# Reading a minibinder's interface with a fungal crystallin domain, swap by swap

The starting design is a 79-residue minibinder, modelled against a beta/gamma crystallin 'Greek key' domain-containing protein from Aspergillaceae.

Target sequence: MRFTPAFLLLAAAISGTTAAPNAEPAQLEAREDRVDVKICTGVNLGGNCINVGVYIQHQCYNLNGSPVNDNVGSVQIPNGYRCRFWDSTKCNGGGTGDIQAPGNNNINGGSLSSIKCYKN

Starting binder sequence: LNVLFMEYKGYVYLIFMFENDPERILIYRIRKSEASMDEAMEVFEEVMKEAEKEGLSEEEKAEKLLEEYRKRYNLEKVQ

Predicted starting complex, target first:
């Protein structure tokens, strides 16, 4: 009977593992959920427009100091999100109710002064 | 404390709004050549994460944010 030399050890050392990894979630940038919304004073995204970055933590954003305060004509909202506008600066009382993506091209927003956005 | 970030006419505006004093609004801006809206918001997230850990008040959070923006950029007061 012939002894097989150390060749058997080499066979056991060969691993066919696809490497790959997404190493670890530690590189995960846990960015706060946020959405960029385009708000325009004119209909059909016309007039003066701003792009606003808002966080999806149900925070109320006062539009005072912006060119669209009391003059919201249209809005563009990314897929997967919805926004509400209010007449007050405090996101309470009268307003638009939910506006779903992709937005609304003709808002009668002459009194709108605050916004919240939500993830669907 | 809320900060509204908006891009308008070559600037990124930072509008500070205080929950304890809703009539108090501070407005600053940074030229888009110095910071994008994404960059300004990343600074906000970084500072607020540390401020939450330290238990800072709303006023202290605003001061910390303004100090960091002034350190990194030419921060212009608008209002």
């Amino acid at each position: 009977m012939r002894f097989t030399p150390a060749f058997l050890l080499l066979a056991a050392a060969i691993s066919g593992t696809t490497a790959a990894p997404n190493a670890e979630p530690a590189q995960l940038e846990a960015r706060e959920d946020r959405v960029d919304v385009k708000i325009c004073t004119g209909v059909n995204l016309g007039g003066n427009c701003i792009n606003v970055g808002v966080y999806i933590q149900h925070q109320c954003y006062n539009l005072n100091g912006s060119p669209v305060n009391d003059n919201v004509g249209s809005v563009q909202i990314p897929n997967g999100y919805r926004c509400r506008f209010w007449d007050s600066t405090k996101c309470n009382g009268g307003g638009t109710g939910d506006i779903q993506a992709p937005g609304n091209n003709n808002i009668n927003g002459g009194s709108l002064s605050s916004i919240k956005c939500y993830k669907n | 404390l809320n900060v509204l970030f908006m891009e308008y006419k070559g600037y990124v505006y930072l509008i500070f709004m205080f929950e304890n004093d809703p009539e108090r609004i501070l407005i600053y801006r940074i030229r888009k050549s110095e910071a994008s809206m994404d960059e300004a918001m990343e600074v906000f997230e970084e500072v607020m994460k540390e401020a939450e850990k330290e238990g800072l008040s709303e006023e202290e959070k605003a001061e910390k944010l303004l100090e960091e923006y002034r350190k990194r950029y030419n921060l212009e007061k608008v209002q």

The binder's first strand runs along a target strand, with backbone hydrogen bonds from binder Phe5 and Glu7 to target Gly53 and Asn51. Beside it, the binder's first helix covers target Arg34, Gly53 and Tyr55, while its second and third strands reach the target loop around Asn64.

Every structure and outcome here is computed by a model, not measured. Each mutant is compared with the parent sequence, meaning the best design so far, and all swaps are in the binder.

## Glu42 to Asp

Following Glu42 to Asp, how does binding compare with the parent's?

Prediction: The mutant binds better.

On the helix, Glu42 only grazes target Arg34, whereas Asp42 forms salt bridges with both Arg31 and Arg34. The shorter side chain seems to place its charge better. Binder Asp38 also gains a backbone hydrogen bond to Arg34, though binder Asn2 loses its bond to target Cys60. Asp42 joins the parent sequence.

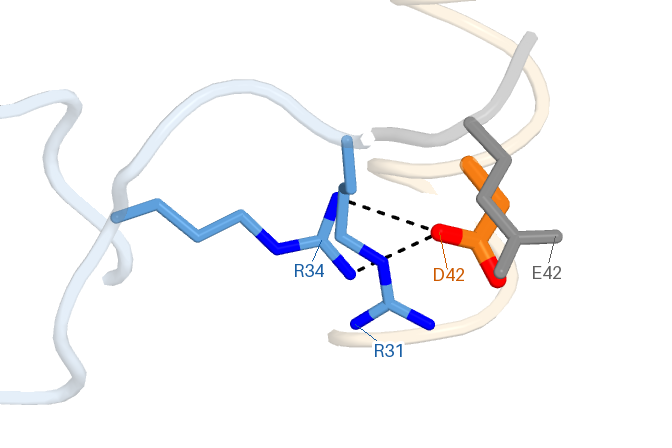
Glu42 to Asp beside target Arg31 and Arg34, with the old side chain gray, the new one orange and target residues blue. The close-ups each come from a single predicted structure, whose polar contacts are dashed; the discussion ignores those that don't recur across predictions.

## Met17 to Leu

Could Met17 to Leu give the binder a tighter hold?

Prediction: No, the hold stays similar.

Either side chain rests against target Asn62 from the second strand, suggesting that methionine offers nothing special here. Binder Leu4 loses contact with target Val52 at no evident cost. The parent keeps Met17.

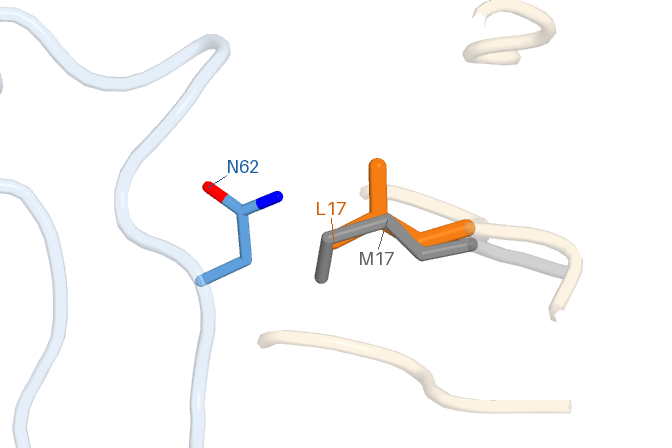
Met17 to Leu beside target Asn62.

## Glu7 to Ser and Met37 to Val

Is there any binding penalty from Glu7 to Ser with Met37 to Val?

Prediction: Yes, a large one.

In the parent, Glu7 pairs with target Asn51 through its backbone, and Met37 reaches from the helix across target Asp36, Asn51, Val52 and Gly53. The mutant has no reliable placement on the target. Valine may be too short for that reach, but the two effects cannot be separated. Neither swap is kept.

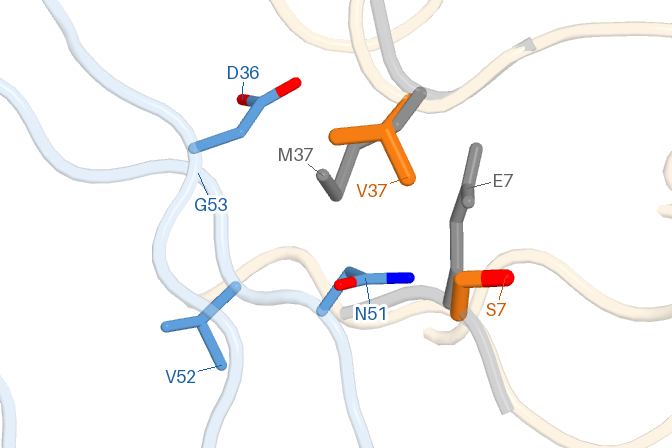
Met37 to Val and Glu7 to Ser, laid onto the parent's pose, with target Asp36, Asn51, Val52 and Gly53.

## Phe5 to Leu

Where does the Phe5 to Leu mutant stand relative to the parent?

Prediction: Far behind it.

Phe5 bonds to target Gly53 through its backbone, which leucine could also do, yet the model cannot dock this mutant with confidence. That bond alone does not explain the loss; perhaps the ring helps position the strand. Phe5 stays.

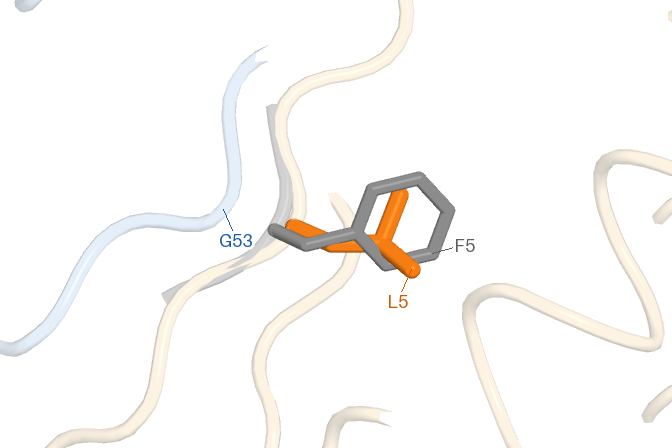
Phe5 to Leu, laid onto the parent's pose, beside target Gly53.

## Ile15 to Phe

How does Ile15 to Phe change affinity for the target?

Prediction: It probably raises it.

From the second strand, both residues touch target Gly65, so no new partner explains the gain. Glycine leaves its backbone exposed, and a flat ring may cover it better than a branched chain. Phe15 is carried forward.

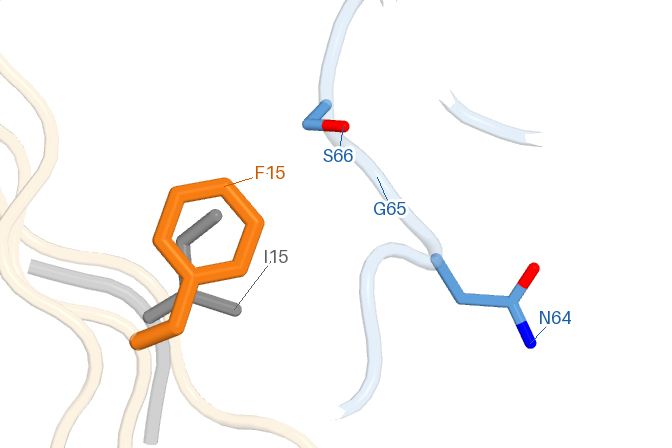
Ile15 to Phe beside target Asn64, Gly65 and Ser66.

## Val3 to Tyr

Is Val3 to Tyr harmful or helpful to the complex?

Prediction: Very harmful.

Val3, on the first strand, just brushes target Tyr61. Tyrosine presses against both Tyr55 and Tyr61, but binder Met6 and Met37 lose contact with target Val52. The added bulk may lever the central interface out of position. Val3 stays.

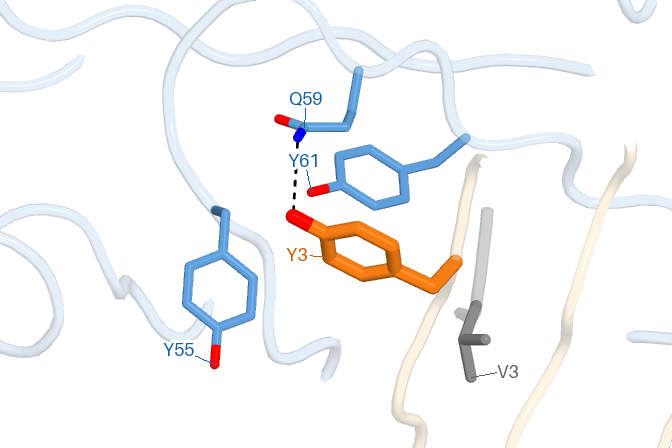
Val3 to Tyr among target Tyr55, Gln59 and Tyr61.

## Asn2 to Phe

After Asn2 to Phe, how does binding compare with the parent's?

Prediction: The mutant binds much worse.

Asn2 lies against target Gln59 at the start of the first strand. With phenylalanine there, no dependable pose emerges. A large ring that lacks hydrogen-bonding groups may fit this polar edge poorly. The swap is dropped.

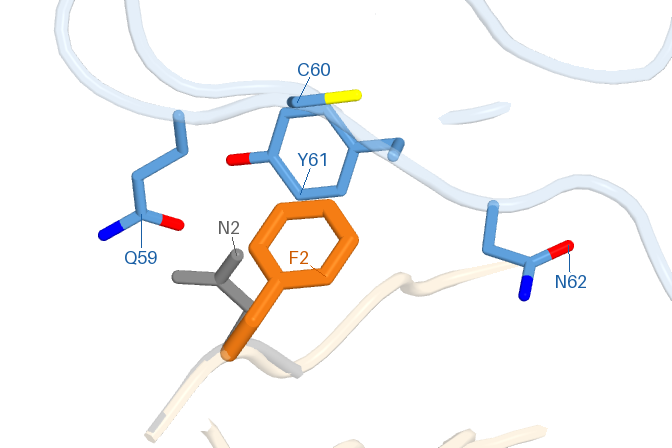
Asn2 to Phe, laid onto the parent's pose, near target Gln59, Cys60, Tyr61 and Asn62.

## Met37 to Gln

Could Met37 to Gln tighten the binder's grip?

Prediction: No, the grip is far looser.

Glutamine makes a hydrogen bond to target Asp36 but gives up methionine's packing across Asn51, Val52 and Gly53. The two side chains are similar in length, so this site appears to need nonpolar character. Met37 stays.

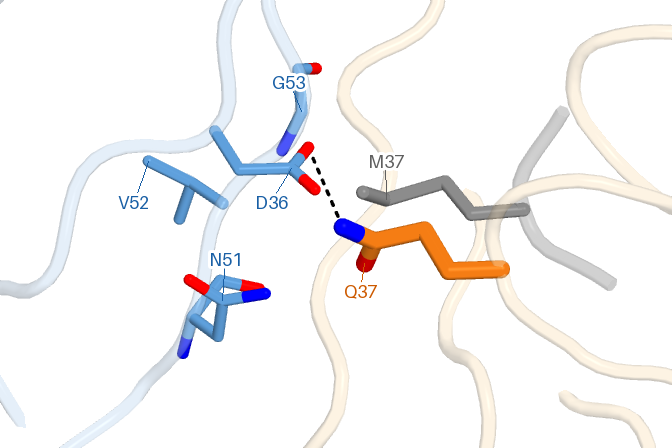
Met37 to Gln beside target Asp36, Asn51, Val52 and Gly53.

## Glu7 to Leu

Does Glu7 to Leu carry a binding penalty?

Prediction: None, and no bonus either.

Leucine preserves the backbone pairing with target Asn51, so the acidic side chain seems dispensable. New contacts from binder Tyr8 to target Asn48, and from binder Glu45 to target Arg31, bring no clear benefit. The parent keeps Glu7.

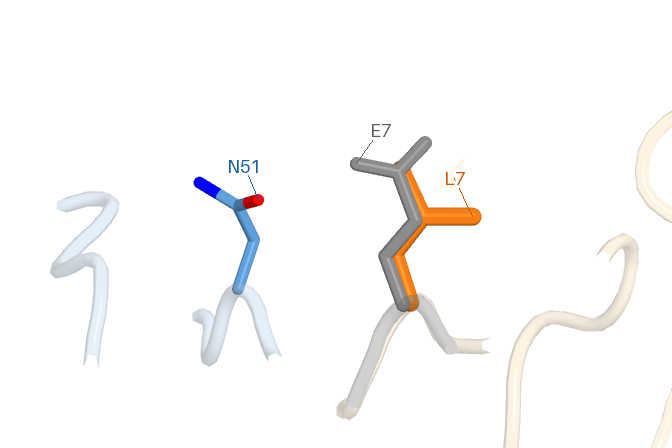
Glu7 to Leu beside target Asn51.

## Asn2 to His and Leu4 to Tyr

Where do Asn2 to His and Leu4 to Tyr together leave the binder?

Prediction: Far behind the parent.

His2 still touches target Gln59 and hydrogen-bonds to it. Tyr4 retains leucine's partners, target Val52 and Tyr61, adds Asn62 and Leu63, and bonds to the Asn62 backbone. Binder Met6, however, comes away from Val52. The larger residues may crowd the strand, though neither can be blamed alone. Both are discarded.

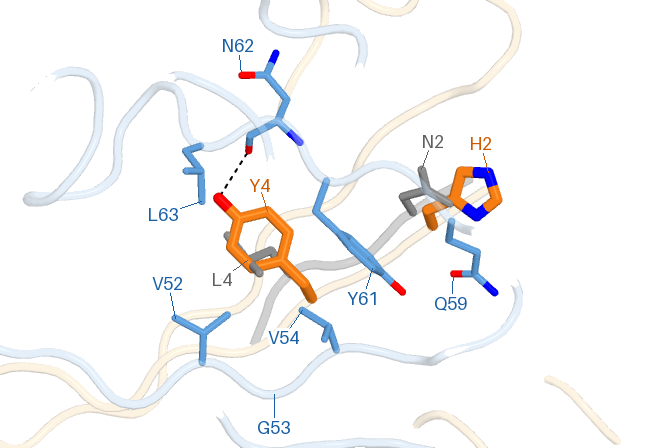
Leu4 to Tyr and Asn2 to His near target Val52, Gln59, Tyr61, Asn62 and Leu63.

## Phe5 to His and Met17 to Asp

What do Phe5 to His and Met17 to Asp do to affinity?

Prediction: They probably raise it.

His5 keeps a flat ring and the backbone pairing with target Gly53. Asp17 only skims target Asn62, where methionine packed against it. These contacts do not account for the gain, and neither swap is tested alone. Both enter the parent sequence.

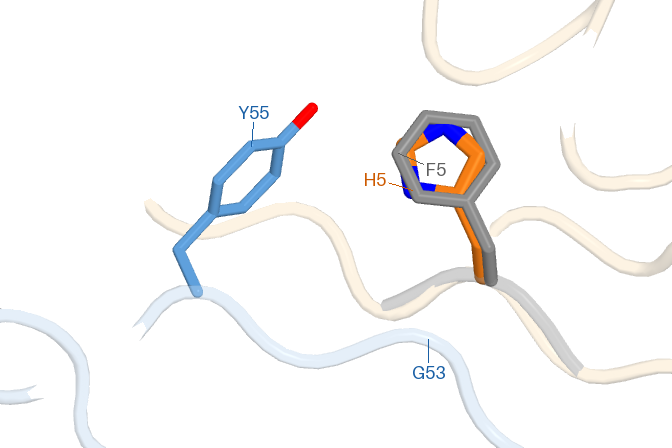
Phe5 to His beside target Gly53 and Tyr55.

## His5 to Asn

Does His5 to Asn help or harm the complex?

Prediction: It harms it severely.

Where His5 pairs with target Gly53, asparagine leaves the binder without a trustworthy pose. Phenylalanine and histidine are accommodated here while leucine and asparagine are not, which suggests that an aromatic ring matters more than polarity. His5 stays.

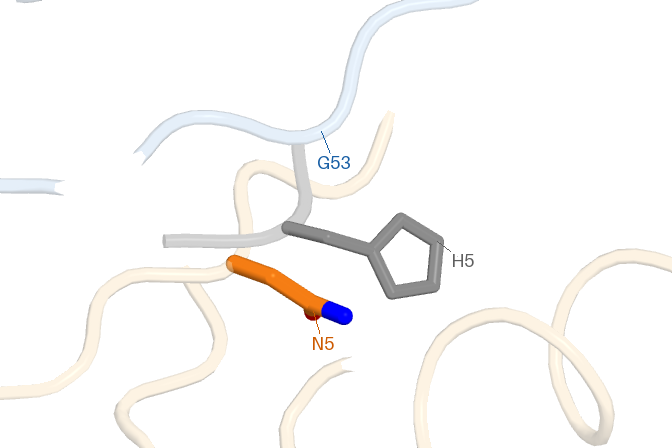
His5 to Asn beside target Gly53.

## Met37 to Glu and Phe44 to Leu

Following Met37 to Glu and Phe44 to Leu, how does binding compare with the parent's?

Prediction: The mutant binds far worse.

In the parent's helix, Met37 covers target Asn51, Val52 and Gly53, and Phe44 leans on target Tyr55. The mutant's placement is uncertain. A charge near target Asp36 could be unwelcome, as could the loss of a ring against Tyr55, but their shares are unknown. Neither swap is kept.

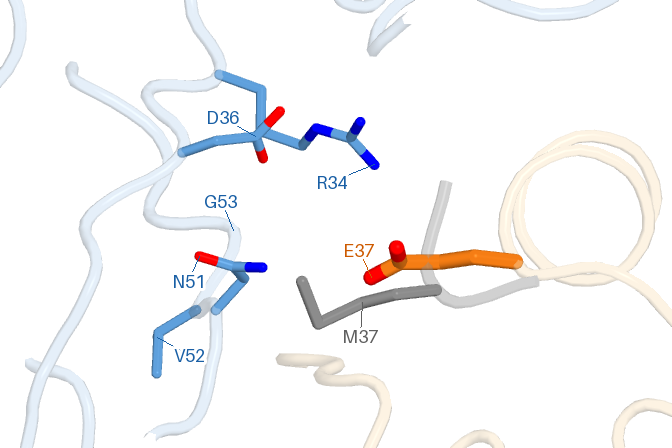
Met37 to Glu near target Arg34, Asp36, Asn51, Val52 and Gly53.

## Tyr8 to Ile

Could Tyr8 to Ile strengthen the hold on the target?

Prediction: No, it weakens it greatly.

From the first strand, isoleucine touches the same target residues as tyrosine, Ile50 and Pro67, but binder Met6 loses Pro67. Aromatic rings pack well against proline, and the smaller side chain may support this patch less well. Tyr8 stays.

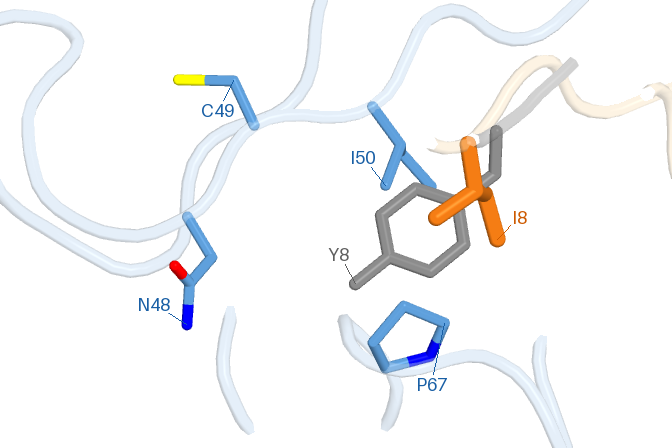
Tyr8 to Ile beside target Asn48, Cys49, Ile50 and Pro67.

## Pro22 to Asp

Any binding penalty from Pro22 to Asp?

Prediction: No penalty, but no gain.

Pro22, in a loop, hardly reaches target Lys90, while aspartate forms a salt bridge with it. Water competes for such charges at an interface's rim, which may explain the small return. The parent keeps Pro22.

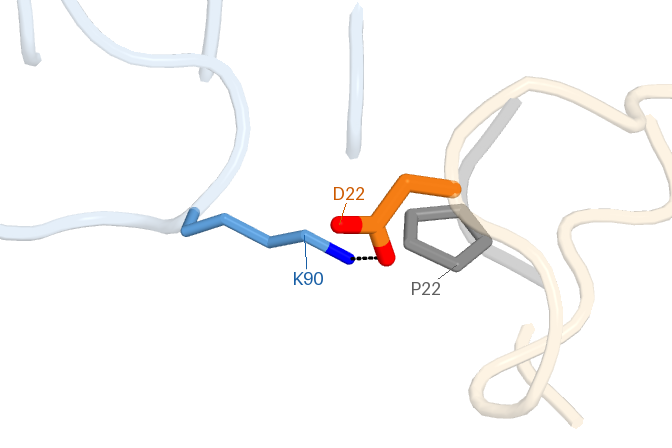
Pro22 to Asp beside target Lys90.

## Lys9 to Tyr

Where does the Lys9 to Tyr mutant stand against the parent?

Prediction: About level with it.

At this loop position, tyrosine turns a glancing contact with target Asn48 into a hydrogen bond. That peripheral bond may simply replace one with water. Lys9 stays.

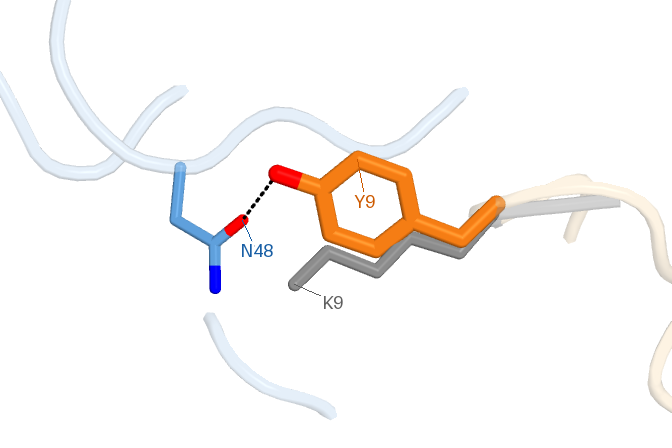
Lys9 to Tyr beside target Asn48.

## Leu4 to Pro

How does Leu4 to Pro affect affinity?

Prediction: It probably lowers it sharply.

Leu4 touches target Val52 and Tyr61, but proline keeps only Tyr61. Binder Met6, Met37 and Glu45 also lose contacts, with target Pro67, Val52 and Glu32 respectively. Proline lacks a backbone NH and fits strands poorly, so it may distort the pairing edge. Leu4 stays.

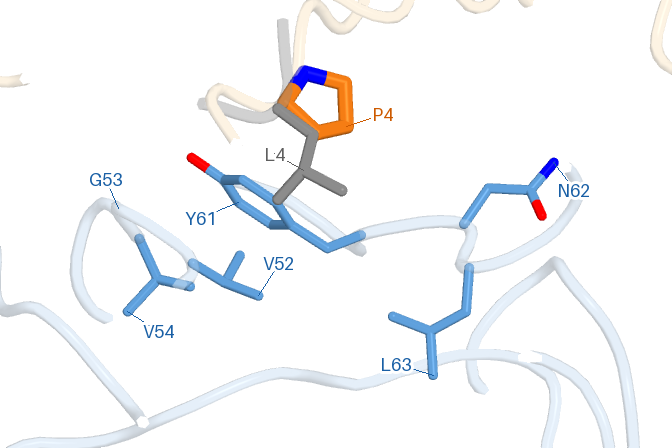
Leu4 to Pro near target Val52, Gly53, Val54, Tyr61, Asn62 and Leu63.

## Lys9 to Leu and Met41 to Glu

Is Lys9 to Leu with Met41 to Glu harmful or helpful?

Prediction: Strongly harmful.

Leu9 loses lysine's faint touch on target Asn48. On the helix, Glu41 gains a salt bridge with target Arg34, but abandons methionine's contacts with Gly53 and Tyr55 and sits near the like-charged Asp36. Binder Met37, Asp38 and Glu45 lose contacts too. Position 41 looks the likelier cause, though it is not isolated. Both swaps are dropped.

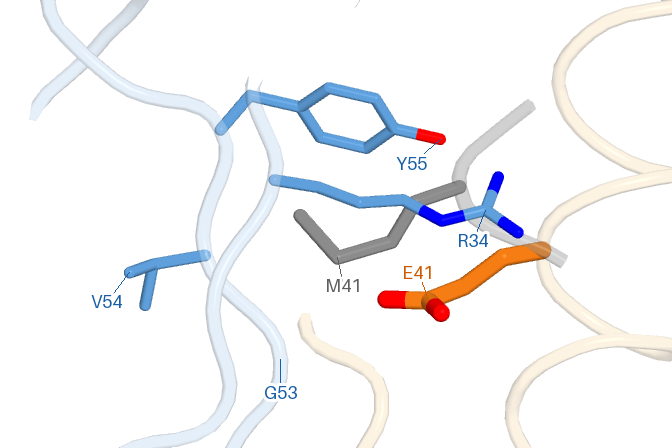
Met41 to Glu beside target Arg34, Gly53, Val54 and Tyr55.

## Val3 to Tyr and Glu7 to Lys

With Val3 to Tyr and Glu7 to Lys, how does binding compare with the parent's?

Prediction: The mutant binds much worse.

The parent's Val3 brushes target Tyr61 and its Glu7 pairs with target Asn51, but the model finds no convincing pose for the mutant. Tyr3 alone was very costly in an earlier parent and could explain this, leaving lysine's effect unknown. Neither swap is kept.

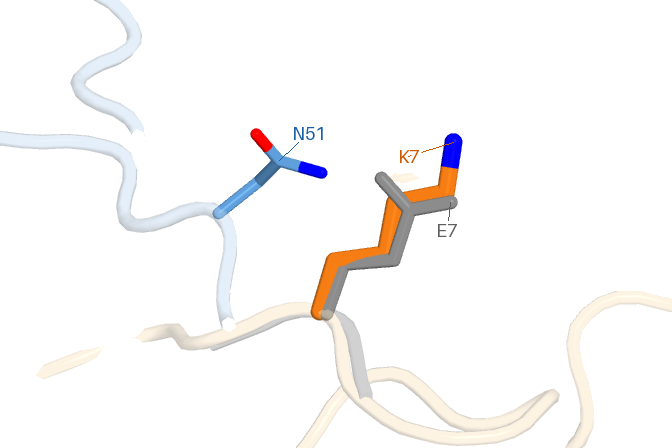
Glu7 to Lys, laid onto the parent's pose, beside target Asn51.

## The resulting design

The best design overall carries Phe5 to His, Ile15 to Phe, Met17 to Asp and Glu42 to Asp. It is predicted to bind far better than the starting design, with a confidently modelled interface.

Final binder sequence: LNVLHMEYKGYVYLFFDFENDPERILIYRIRKSEASMDEAMDVFEEVMKEAEKEGLSEEEKAEKLLEEYRKRYNLEKVQ

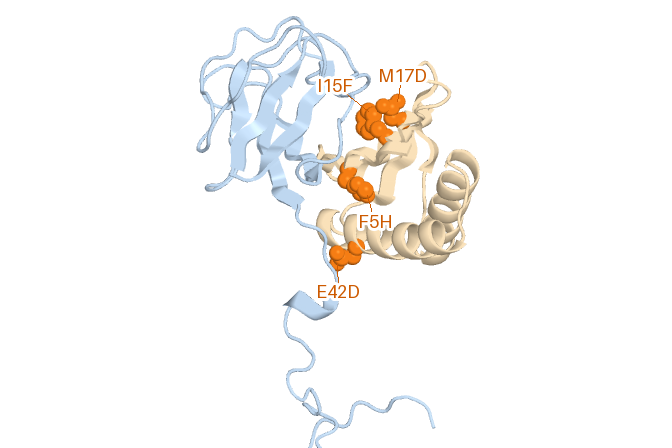
The final complex, with the target pale blue, the binder pale orange and side chains that differ from the start as orange spheres.

## What this target wants from a binder

The predictions favor an undistorted strand whose positions 5 and 7 pair with target Gly53 and Asn51. Position 5 appears to need an aromatic ring, while position 7 accepts glutamate or leucine. Around them, the preferred designs keep Leu4, Met6 and Tyr8 against target Ile50, Val52, Tyr61 and Pro67, and place Phe15 over target Gly65 and Ser66.

On the helix, the models favor nonpolar Met37 across the target strand and retain Met41 and Phe44 against target Tyr55. Acidic side chains belong at 38, 42 and 45, facing target Arg34, with aspartate preferred to glutamate at 42.

The predictions argue against large rings at 2 or 3, proline at 4, isoleucine at 8, and trading the helix methionines' packing for polar bonds. Extra bonds from loop positions 9 and 22 add little, and new contacts are a poor bargain when they come with lost packing around target Val52 and Gly53.